Mutating a minibinder against uracil phosphoribosyltransferase

The target is a bacterial uracil phosphoribosyltransferase: MDNHKNVHVLPKSQYLTSLHTKARNRNAKQSEFVFYSDRIIRLLLEAASELLPYTSHHIQTPIGDIYNGTVLNTKLCGVSIIRAGESIEGEYRKMYPDFPTGKILIQRDKLTKLPHYYYSNLPDDIATRTILLFEPMLATGGSLAKAIDLLKEKGVPEDNIIVVNFLSSPVGLHRIMTSYPKIQLVTSSIENGLNEDAFMNPGIGDFGDRYFGTYRPS

The starting binder is: MTPYDRLVRAVEARDLRAILRELEDILDNHAGDIHVMTLAHILARRVVEAVESGEYKWIKDTRANRRELVRLARRVRRVLRRLRRARR

A model of the two together, with the target as the first chain:
């Protein structure tokens, strides 16, 4: 719904739809959910990689000829919002084995019931890096907003933050992009809506529980 | 900053007068915005539930304050239902 220039939805395709069909199935076993979700996560990370800066770089091929190519012109850090965001780390590390990961723990404040930052472990030079921020489920946007605020407080420019997102609600996406218009966000799907209990529809269930095996269906 | 973000800040500050003021502002000036009304409904309902269960003891505890909060939360829900109907 939001056509913000910094929101990038994966191209609709029969292949992507088939992966979602497998992952969204309530009867999928944990191993099936993980397998098909990882395929979508890889597509998300590839789409995010197209938003990164590159510079010219020429190499010689094994036959001795010049290939006029490119190399990445930034340092990355993948940052997980615990717990669901850790689901994206595996594919990130496969793609970028030489860059660090960081973690941010946000839990519900006991008094306000709103998201509250509790803990982070980030590289000391985080402010100089391009951040791939992992948040699979953008419902109301509360946890993501707190994570972005923390990164900005640590000196990360807003336009150096790329959110890697699996599903977005229209309302959560609108909130985030209105409050942080310079972030970039990659998502596989903008859902139909957000219900009164803050579940997306048609949705996928609790991503963290399904990915890590703590889901209790019924 | 969105109108919803101002409401969130009022809840984080534990400031009942600000919460009531921001809900009234949303109703008065943003009642046509389905995104703001959806988020305001979700947050207002959570605040009411926490007050009624006794979890929000930091809210100074007059029955008038609780009744006003409930009244505004119900108005937000009604406006949201009207907006959802109009969209089809």
């Amino acid at each position: 719904m939001d056509n913000h220039k910094n929101v990038h939805v994966l191209p609709k395709s029969q292949y992507l739809t088939s992966l979602h069909t497998k992952a969204r199935n309530r009867n999928a076993k944990q191993s099936e959910f993980v397998f098909y979700s990882d395929r979508i996560i890889r597509l998300l990370l590839e789409a995010a990689s197209e938003l990164l800066p590159y510079t010219s770089h020429h190499i010689q091929t094994p036959i001795g000829d010049i290939y006029n190519g490119t190399v990445l012109n930034t340092k990355l850090c993948g940052v997980s919002i615990i717990r669901a965001g850790e689901s994206i780390e595996g594919e990130y590390r496969k793609m970028y084995p030489d860059f660090p990961t960081g973690k941010i723990l946000i839990q519900r404040d006991k008094l306000t019931k709103l998201p509250h930052y509790y803990y982070s472990n980030l590289p000391d030079d985080i402010a100089t890096r391009t951040i791939l921020l992992f948040e699979p489920m953008l419902a109301t946007g509360g946890s993501l907003a707190k994570a972005i605020d923390l990164l900005k407080e640590k000196g990360v420019p807003e336009d150096n933050i790329i959110v890697v997102n699996f599903l977005s609600s229209p309302v959560g996406l609108h909130r985030i992009m209105t409050s942080y218009p310079k972030i970039q966000l990659v998502t596989s799907s903008i859902e139909n809506g957000l219900n009164e209990d803050a579940f997306m529809n048609p949705g996928i269930g609790d991503f963290g529980d399904r990915y890590f095996g703590t889901y209790r269906p019924s | 900053m969105t109108p919803y973000d101002r409401l969130v800040r009022a809840v984080e500050a534990r400031d009942l007068r600000a919460i009531l003021r921001e809900l009234e502002d949303i109703l008065d000036n943003h009642a046509g915005d389905i995104h703001v009304m959806t988020l305001a409904h979700i947050l207002a309902r959570r605040v009411v539930e926490a007050v009624e269960s006794g979890e929000y003891k930091w809210i100074k505890d007059t029955r008038a304050n609780r009744r006003e909060l409930v009244r505004l939360a119900r108005r937000v829900r009604r406006v949201l239902r009207r907006l959802r109907r109009a969209r089809r």

Every structure and binding effect here comes from computation, not measurement.

The binder's Y56, in a loop, rests against the target's L111, T112 and K113 and hydrogen-bonds to the T112 backbone. If Y56Q is made, does predicted binding suffer? No, it improves, and this variant becomes the incumbent, the best design so far. Glutamine still touches L111 and hydrogen-bonds to the target's D109, while the binder's R46 settles against T112 and K113. A slimmer polar side chain probably suits this spot, though some contacts elsewhere are lost.

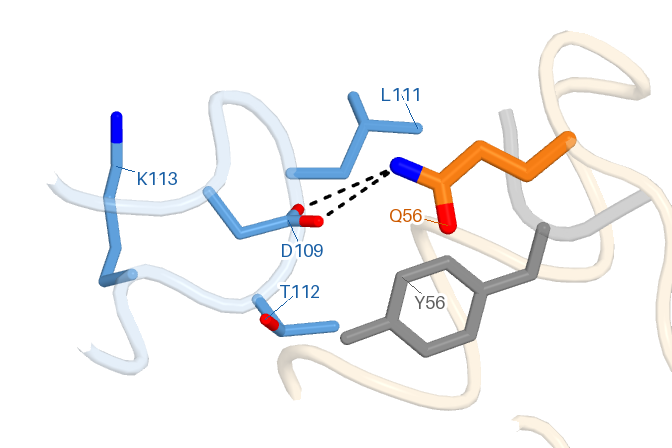
Y56Q beside target residues D109, L111, T112 and K113, with the old side chain gray, the new one orange and the target's residues blue. These views use one predicted model apiece and draw its polar contacts as dashes; only those that persist from model to model count as bonds in the text.

In the binder's first helix, E12 grazes the target's L114, P115 and K146, while nearby R14 forms a salt bridge with the target's D109. May I ask whether E12I/R14E is bad news for binding? Yes, the prediction is worse. Isoleucine only brushes L114, and E14 finds no steady partner. Replacing a salt bridge with like charges is a plausible cause, but the two mutations cannot be separated.

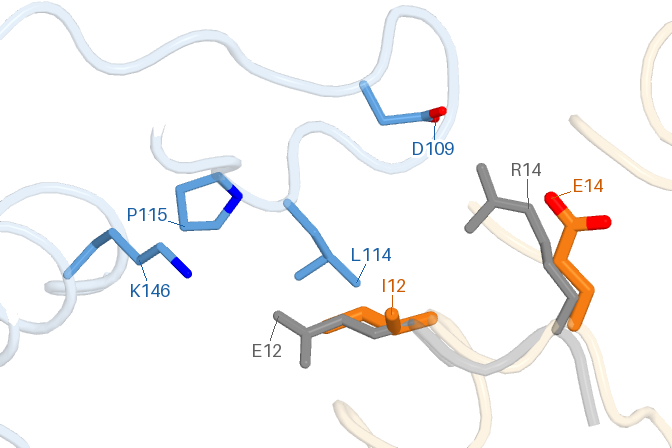
E12I/R14E with target residues D109, L114, P115 and K146.

The binder's V8, also in the first helix, lies against the target's L114. Is modelled binding impaired by V8L? Yes, it is. Leucine still meets L114, but the binder's V11, H35 and R45 lose contact with the target's T112, V171 and E196, respectively. The larger side chain may nudge the binder out of position.

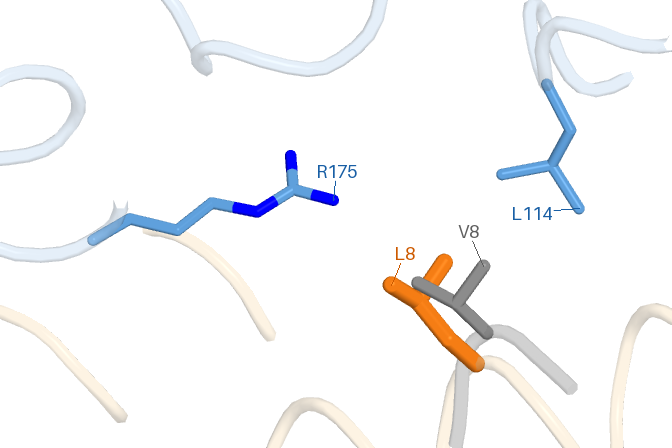
V8L with target residues L114 and R175.

The binder's Y4, early in that helix, leans on the target's R175, and its loop residue E55 hardly reaches the target's L111. Would Y4D/E55Y bind better or worse than the incumbent? Far worse, by prediction. No reliable pose emerges, so there are no new contacts to read. Losing the ring against R175 may matter, but either mutation could be responsible.

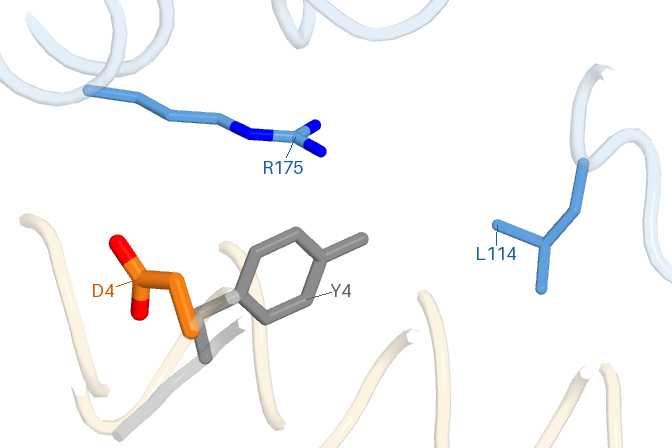
Y4D with target residues L114 and R175.

L43, in the binder's third helix, sits against the target's L114, and the binder's Q56 engages D109 and L111. Would L43E/Q56N outcompete the incumbent? No, it is expected to lose. Glutamate scarcely touches L114, and asparagine holds no steady contact. A charge beside leucine and an amide too short for D109 could each contribute.

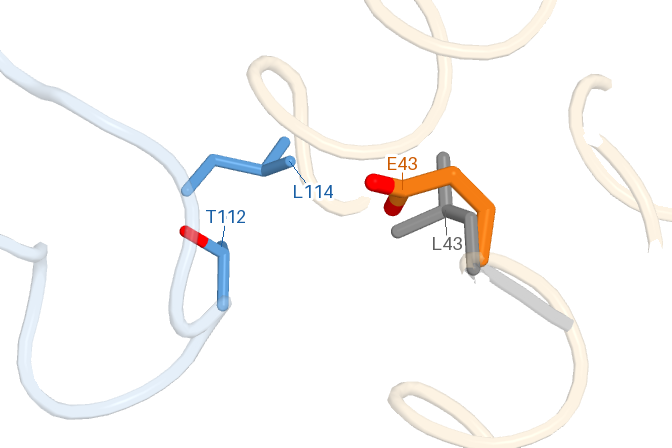
L43E with target residues T112 and L114.

The binder's E12 still makes only glancing contact with the target's L114, P115 and K146. Is E12Y tolerated without loss of affinity? Yes, predicted affinity even improves, and this variant becomes the incumbent. Tyrosine lies against L114 and P115 and hydrogen-bonds to the P115 backbone. Its ring probably covers nonpolar surface that glutamate leaves unused.

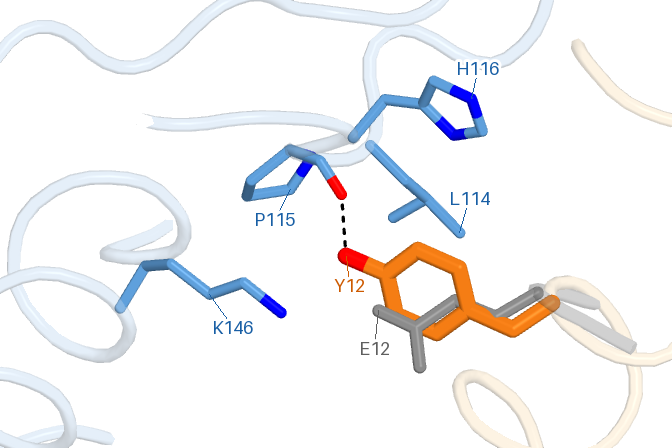
E12Y with target residues L114, P115, H116 and K146.

H35, in the binder's third helix, contacts the target's P170, V171 and H174. Would binding suffer with H35N? No, it is predicted to hold steady, and the incumbent stays. Asparagine keeps V171 and H174 but lets go of P170, which suggests that this contact is dispensable.

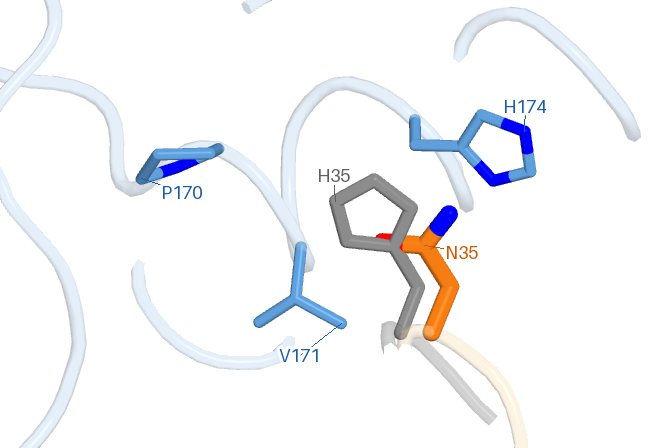
H35N with target residues P170, V171 and H174.

A turn further along, the binder's T38 touches the target's V171. Is T38V, if I may ask, bad news? The computed result is neither good nor bad, so it is not carried forward. Valine has nearly the same shape and makes the same contact, so the threonine hydroxyl seems to add little.

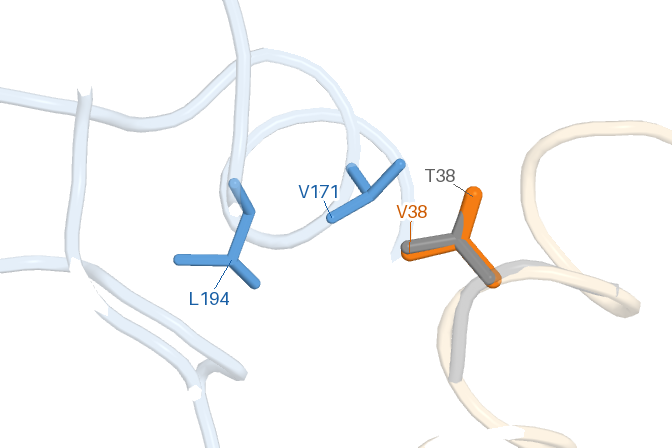
T38V with target residues V171 and L194.

The binder's Y12 covers the target's L114 and P115, and A50, in its third helix, nestles against the target's L111. Does Y12K/A50G impair binding? Yes, severely, according to the prediction. Lysine keeps L114 and the backbone hydrogen bond, but no longer lies against P115 and brings a positive charge near the target's K146. Glycine all but loses L111 and may loosen the helix. Either change could account for the drop.

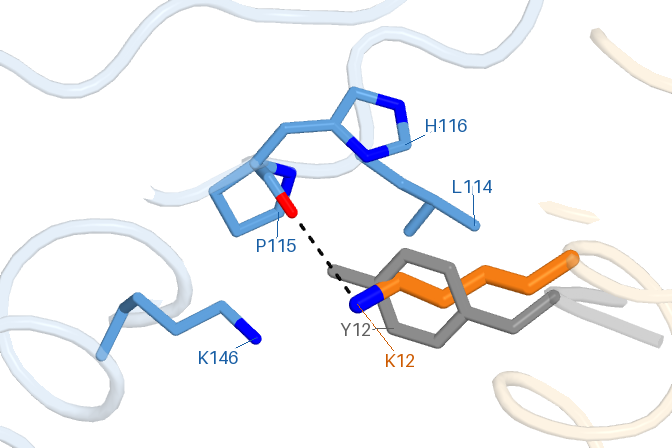
Y12K with target residues L114, P115, H116 and K146.

R46, in the binder's third helix, lies along the target's T112 and K113. Would R46M bind better or worse than the incumbent? It is modelled as far worse. Methionine touches the same residues, although the binder's H41 loses the target's E196 and its W58 loses T112. The local contacts do not explain so large a drop; arginine's charged guanidinium tip may supply something they miss.

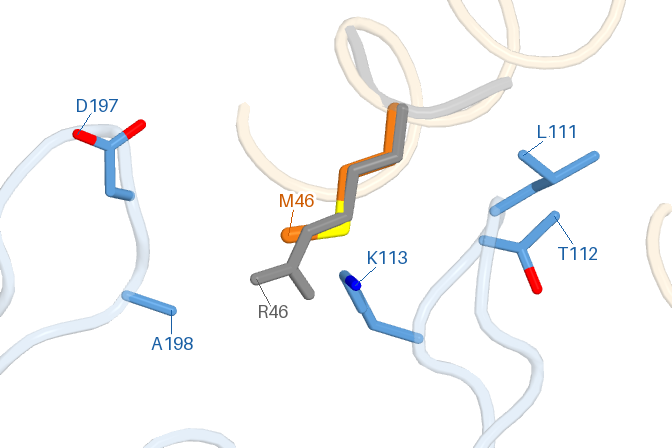
R46M with target residues L111, T112, K113, D197 and A198.

While the binder's R46 rests on T112 and K113, R84 in its fourth helix hydrogen-bonds to the backbone of the target's L194. Could R46K/R84D outcompete the incumbent? No, it is predicted to lose by a wide margin. Lysine retains only T112, and aspartate has no lasting contact. Positive charge alone may not replace arginine at position 46, but the lost hydrogen bond at 84 clouds that inference.

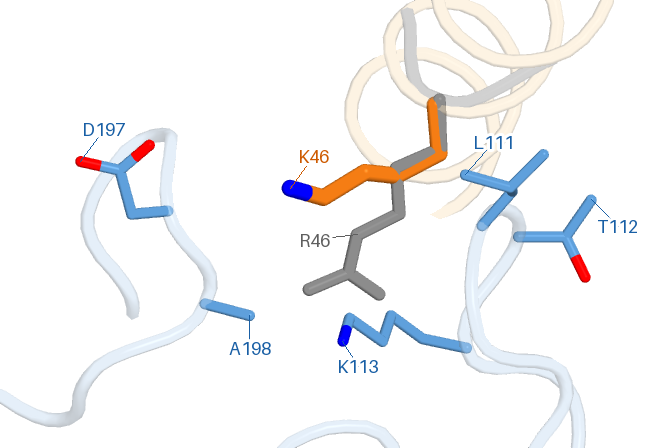
R46K with target residues L111, T112, K113, D197 and A198.

Neither E49, in the binder's third helix, nor K60, in a binder loop, has a steady target contact. Is E49A/K60Y tolerated? Yes, and computed affinity rises, making this variant the incumbent. The new residues have no steady target contact either, but the binder's H41 now hydrogen-bonds to the target's E196, and its I42 also meets E196. The effect is presumably indirect, perhaps through how the helix sits, and neither mutation can claim it alone.

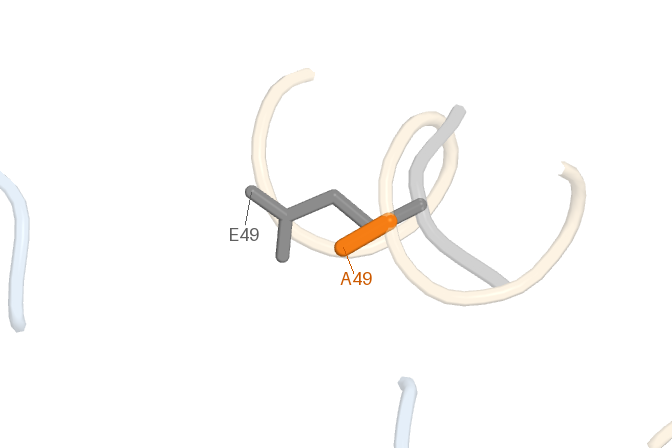
E49A, with no target residue close enough to be drawn.

The binder's L39, in the third helix, fits against the target's T140, V171 and R175. If we make L39F, does binding suffer? No, the prediction is about level, and the incumbent stays. Phenylalanine keeps those partners, while the binder's T2 and Y4 gain contacts with the target's T178 and H174, respectively. The site apparently accepts a larger hydrophobic group without rewarding it.

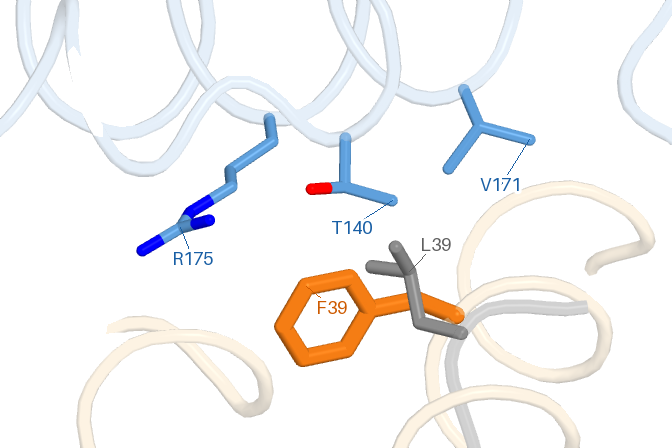
L39F with target residues T140, V171 and R175.

The binder's Q56 hydrogen-bonds to the target's D109 and touches L111. Would you call Q56V bad news for binding? Yes, the modelling says it is. Valine keeps L111 but cannot bond to D109, and the binder's W58 slips off the target's T112. Since tyrosine and asparagine also miss D109, glutamine's polar reach is probably what counts.

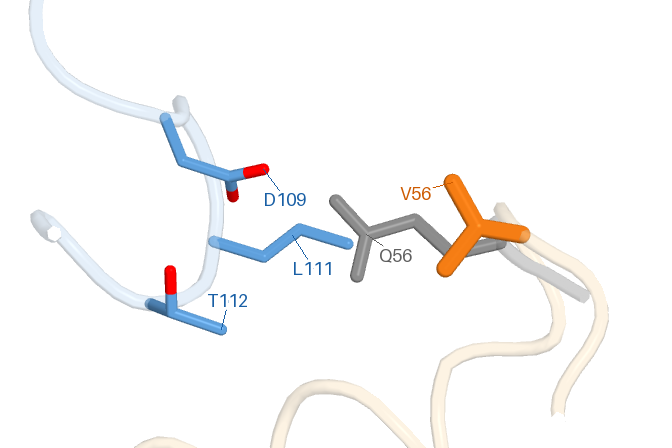
Q56V with target residues D109, L111 and T112.

Return to the binder's R46, lying against the target's T112 and K113. Is binding impaired by R46V? Yes, the predicted loss is large. Valine reaches T112 but not K113. It lacks both arginine's length and its charged tip, and the methionine result suggests that length alone would not suffice.

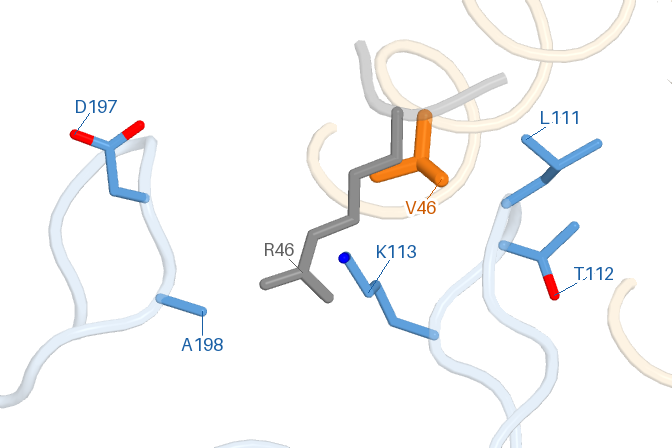
R46V with target residues L111, T112, K113, D197 and A198.

The binder's H35 still meets the target's P170, V171 and H174. Would H35L bind better or worse than the incumbent? It is expected to bind worse. Leucine keeps V171 and H174 and loses P170, just as asparagine does at no cost. Contacts therefore do not explain the difference, and the position may simply prefer a polar side chain.

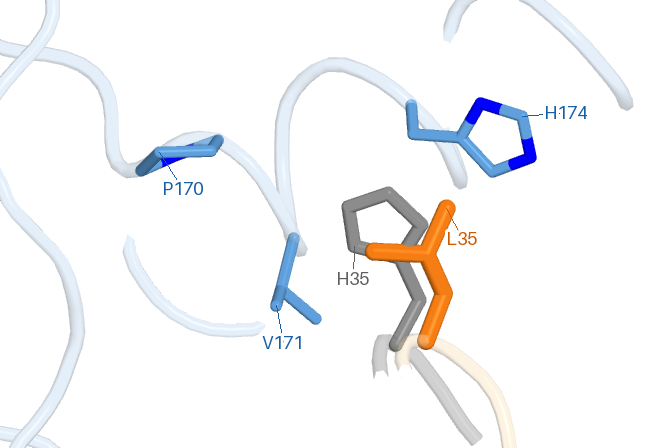
H35L with target residues P170, V171 and H174.

Consider the binder's R46 again, with its target partners T112 and K113. Would R46L outcompete the incumbent? No, it is predicted to fall far behind. The modelling settles on no trustworthy pose, so leucine's contacts are unknown. Like methionine and valine, it probably lacks something that the guanidinium group provides.

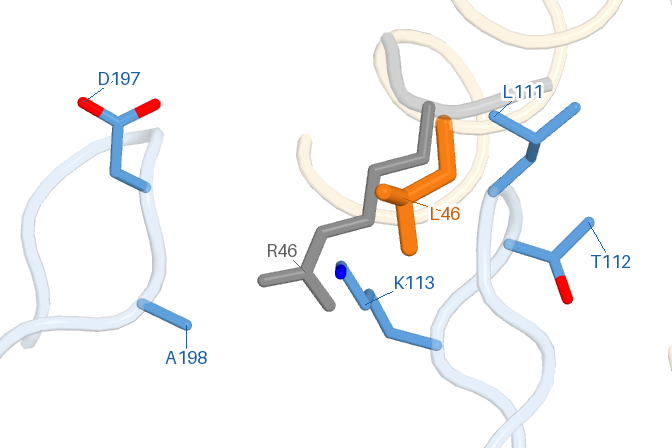
R46L laid onto the earlier design's pose, with target residues L111, T112, K113, D197 and A198.

The best design overall carries E12Y/E49A/Y56Q/K60Y and is predicted to bind far better than the start, with a confidently modelled interface. Its sequence is: MTPYDRLVRAVYARDLRAILRELEDILDNHAGDIHVMTLAHILARRVVAAVESGEQKWIYDTRANRRELVRLARRVRRVLRRLRRARR

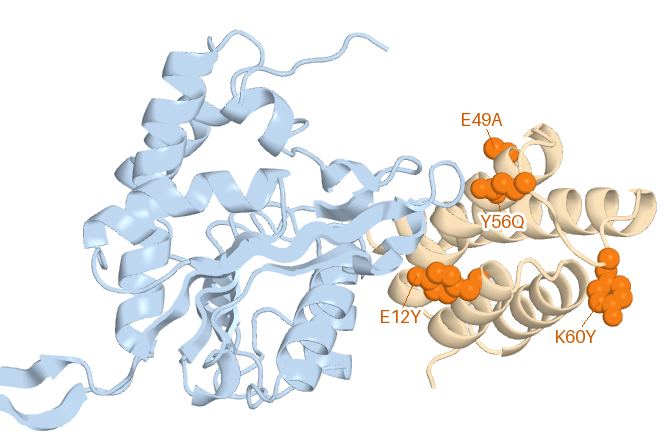
The whole final complex, with the target pale blue, the binder pale orange and the side chains that differ from the start as orange spheres.

So what does this target want from a binder? Along the target's stretch from D109 to H116, the predictions favor arginine at binder position 46, glutamine at 56 to reach D109, and tyrosine at 12 to cover L114 and bond to the P115 backbone. Around L114, valine does better than leucine at binder position 8. The binder's R14, L43 and A50 look worth keeping in this region, as do Y4 and R84 elsewhere, though each is changed only alongside another mutation.

Around the target's V171, the predictions allow more freedom in the binder: histidine or asparagine at 35, threonine or valine at 38, and leucine or phenylalanine at 39. The binder's H41, I42 and R45, never mutated here, hold the target's E196, with R45 also pairing with D197. Away from direct contact, A49 and Y60 are favored as a pair.

The predictions argue most strongly against replacing the binder's R46. They also disfavor shortening Q56 or putting leucine at 35 and, less certainly, placing negative charge near the target's D109 or L114, or positive charge near its K146.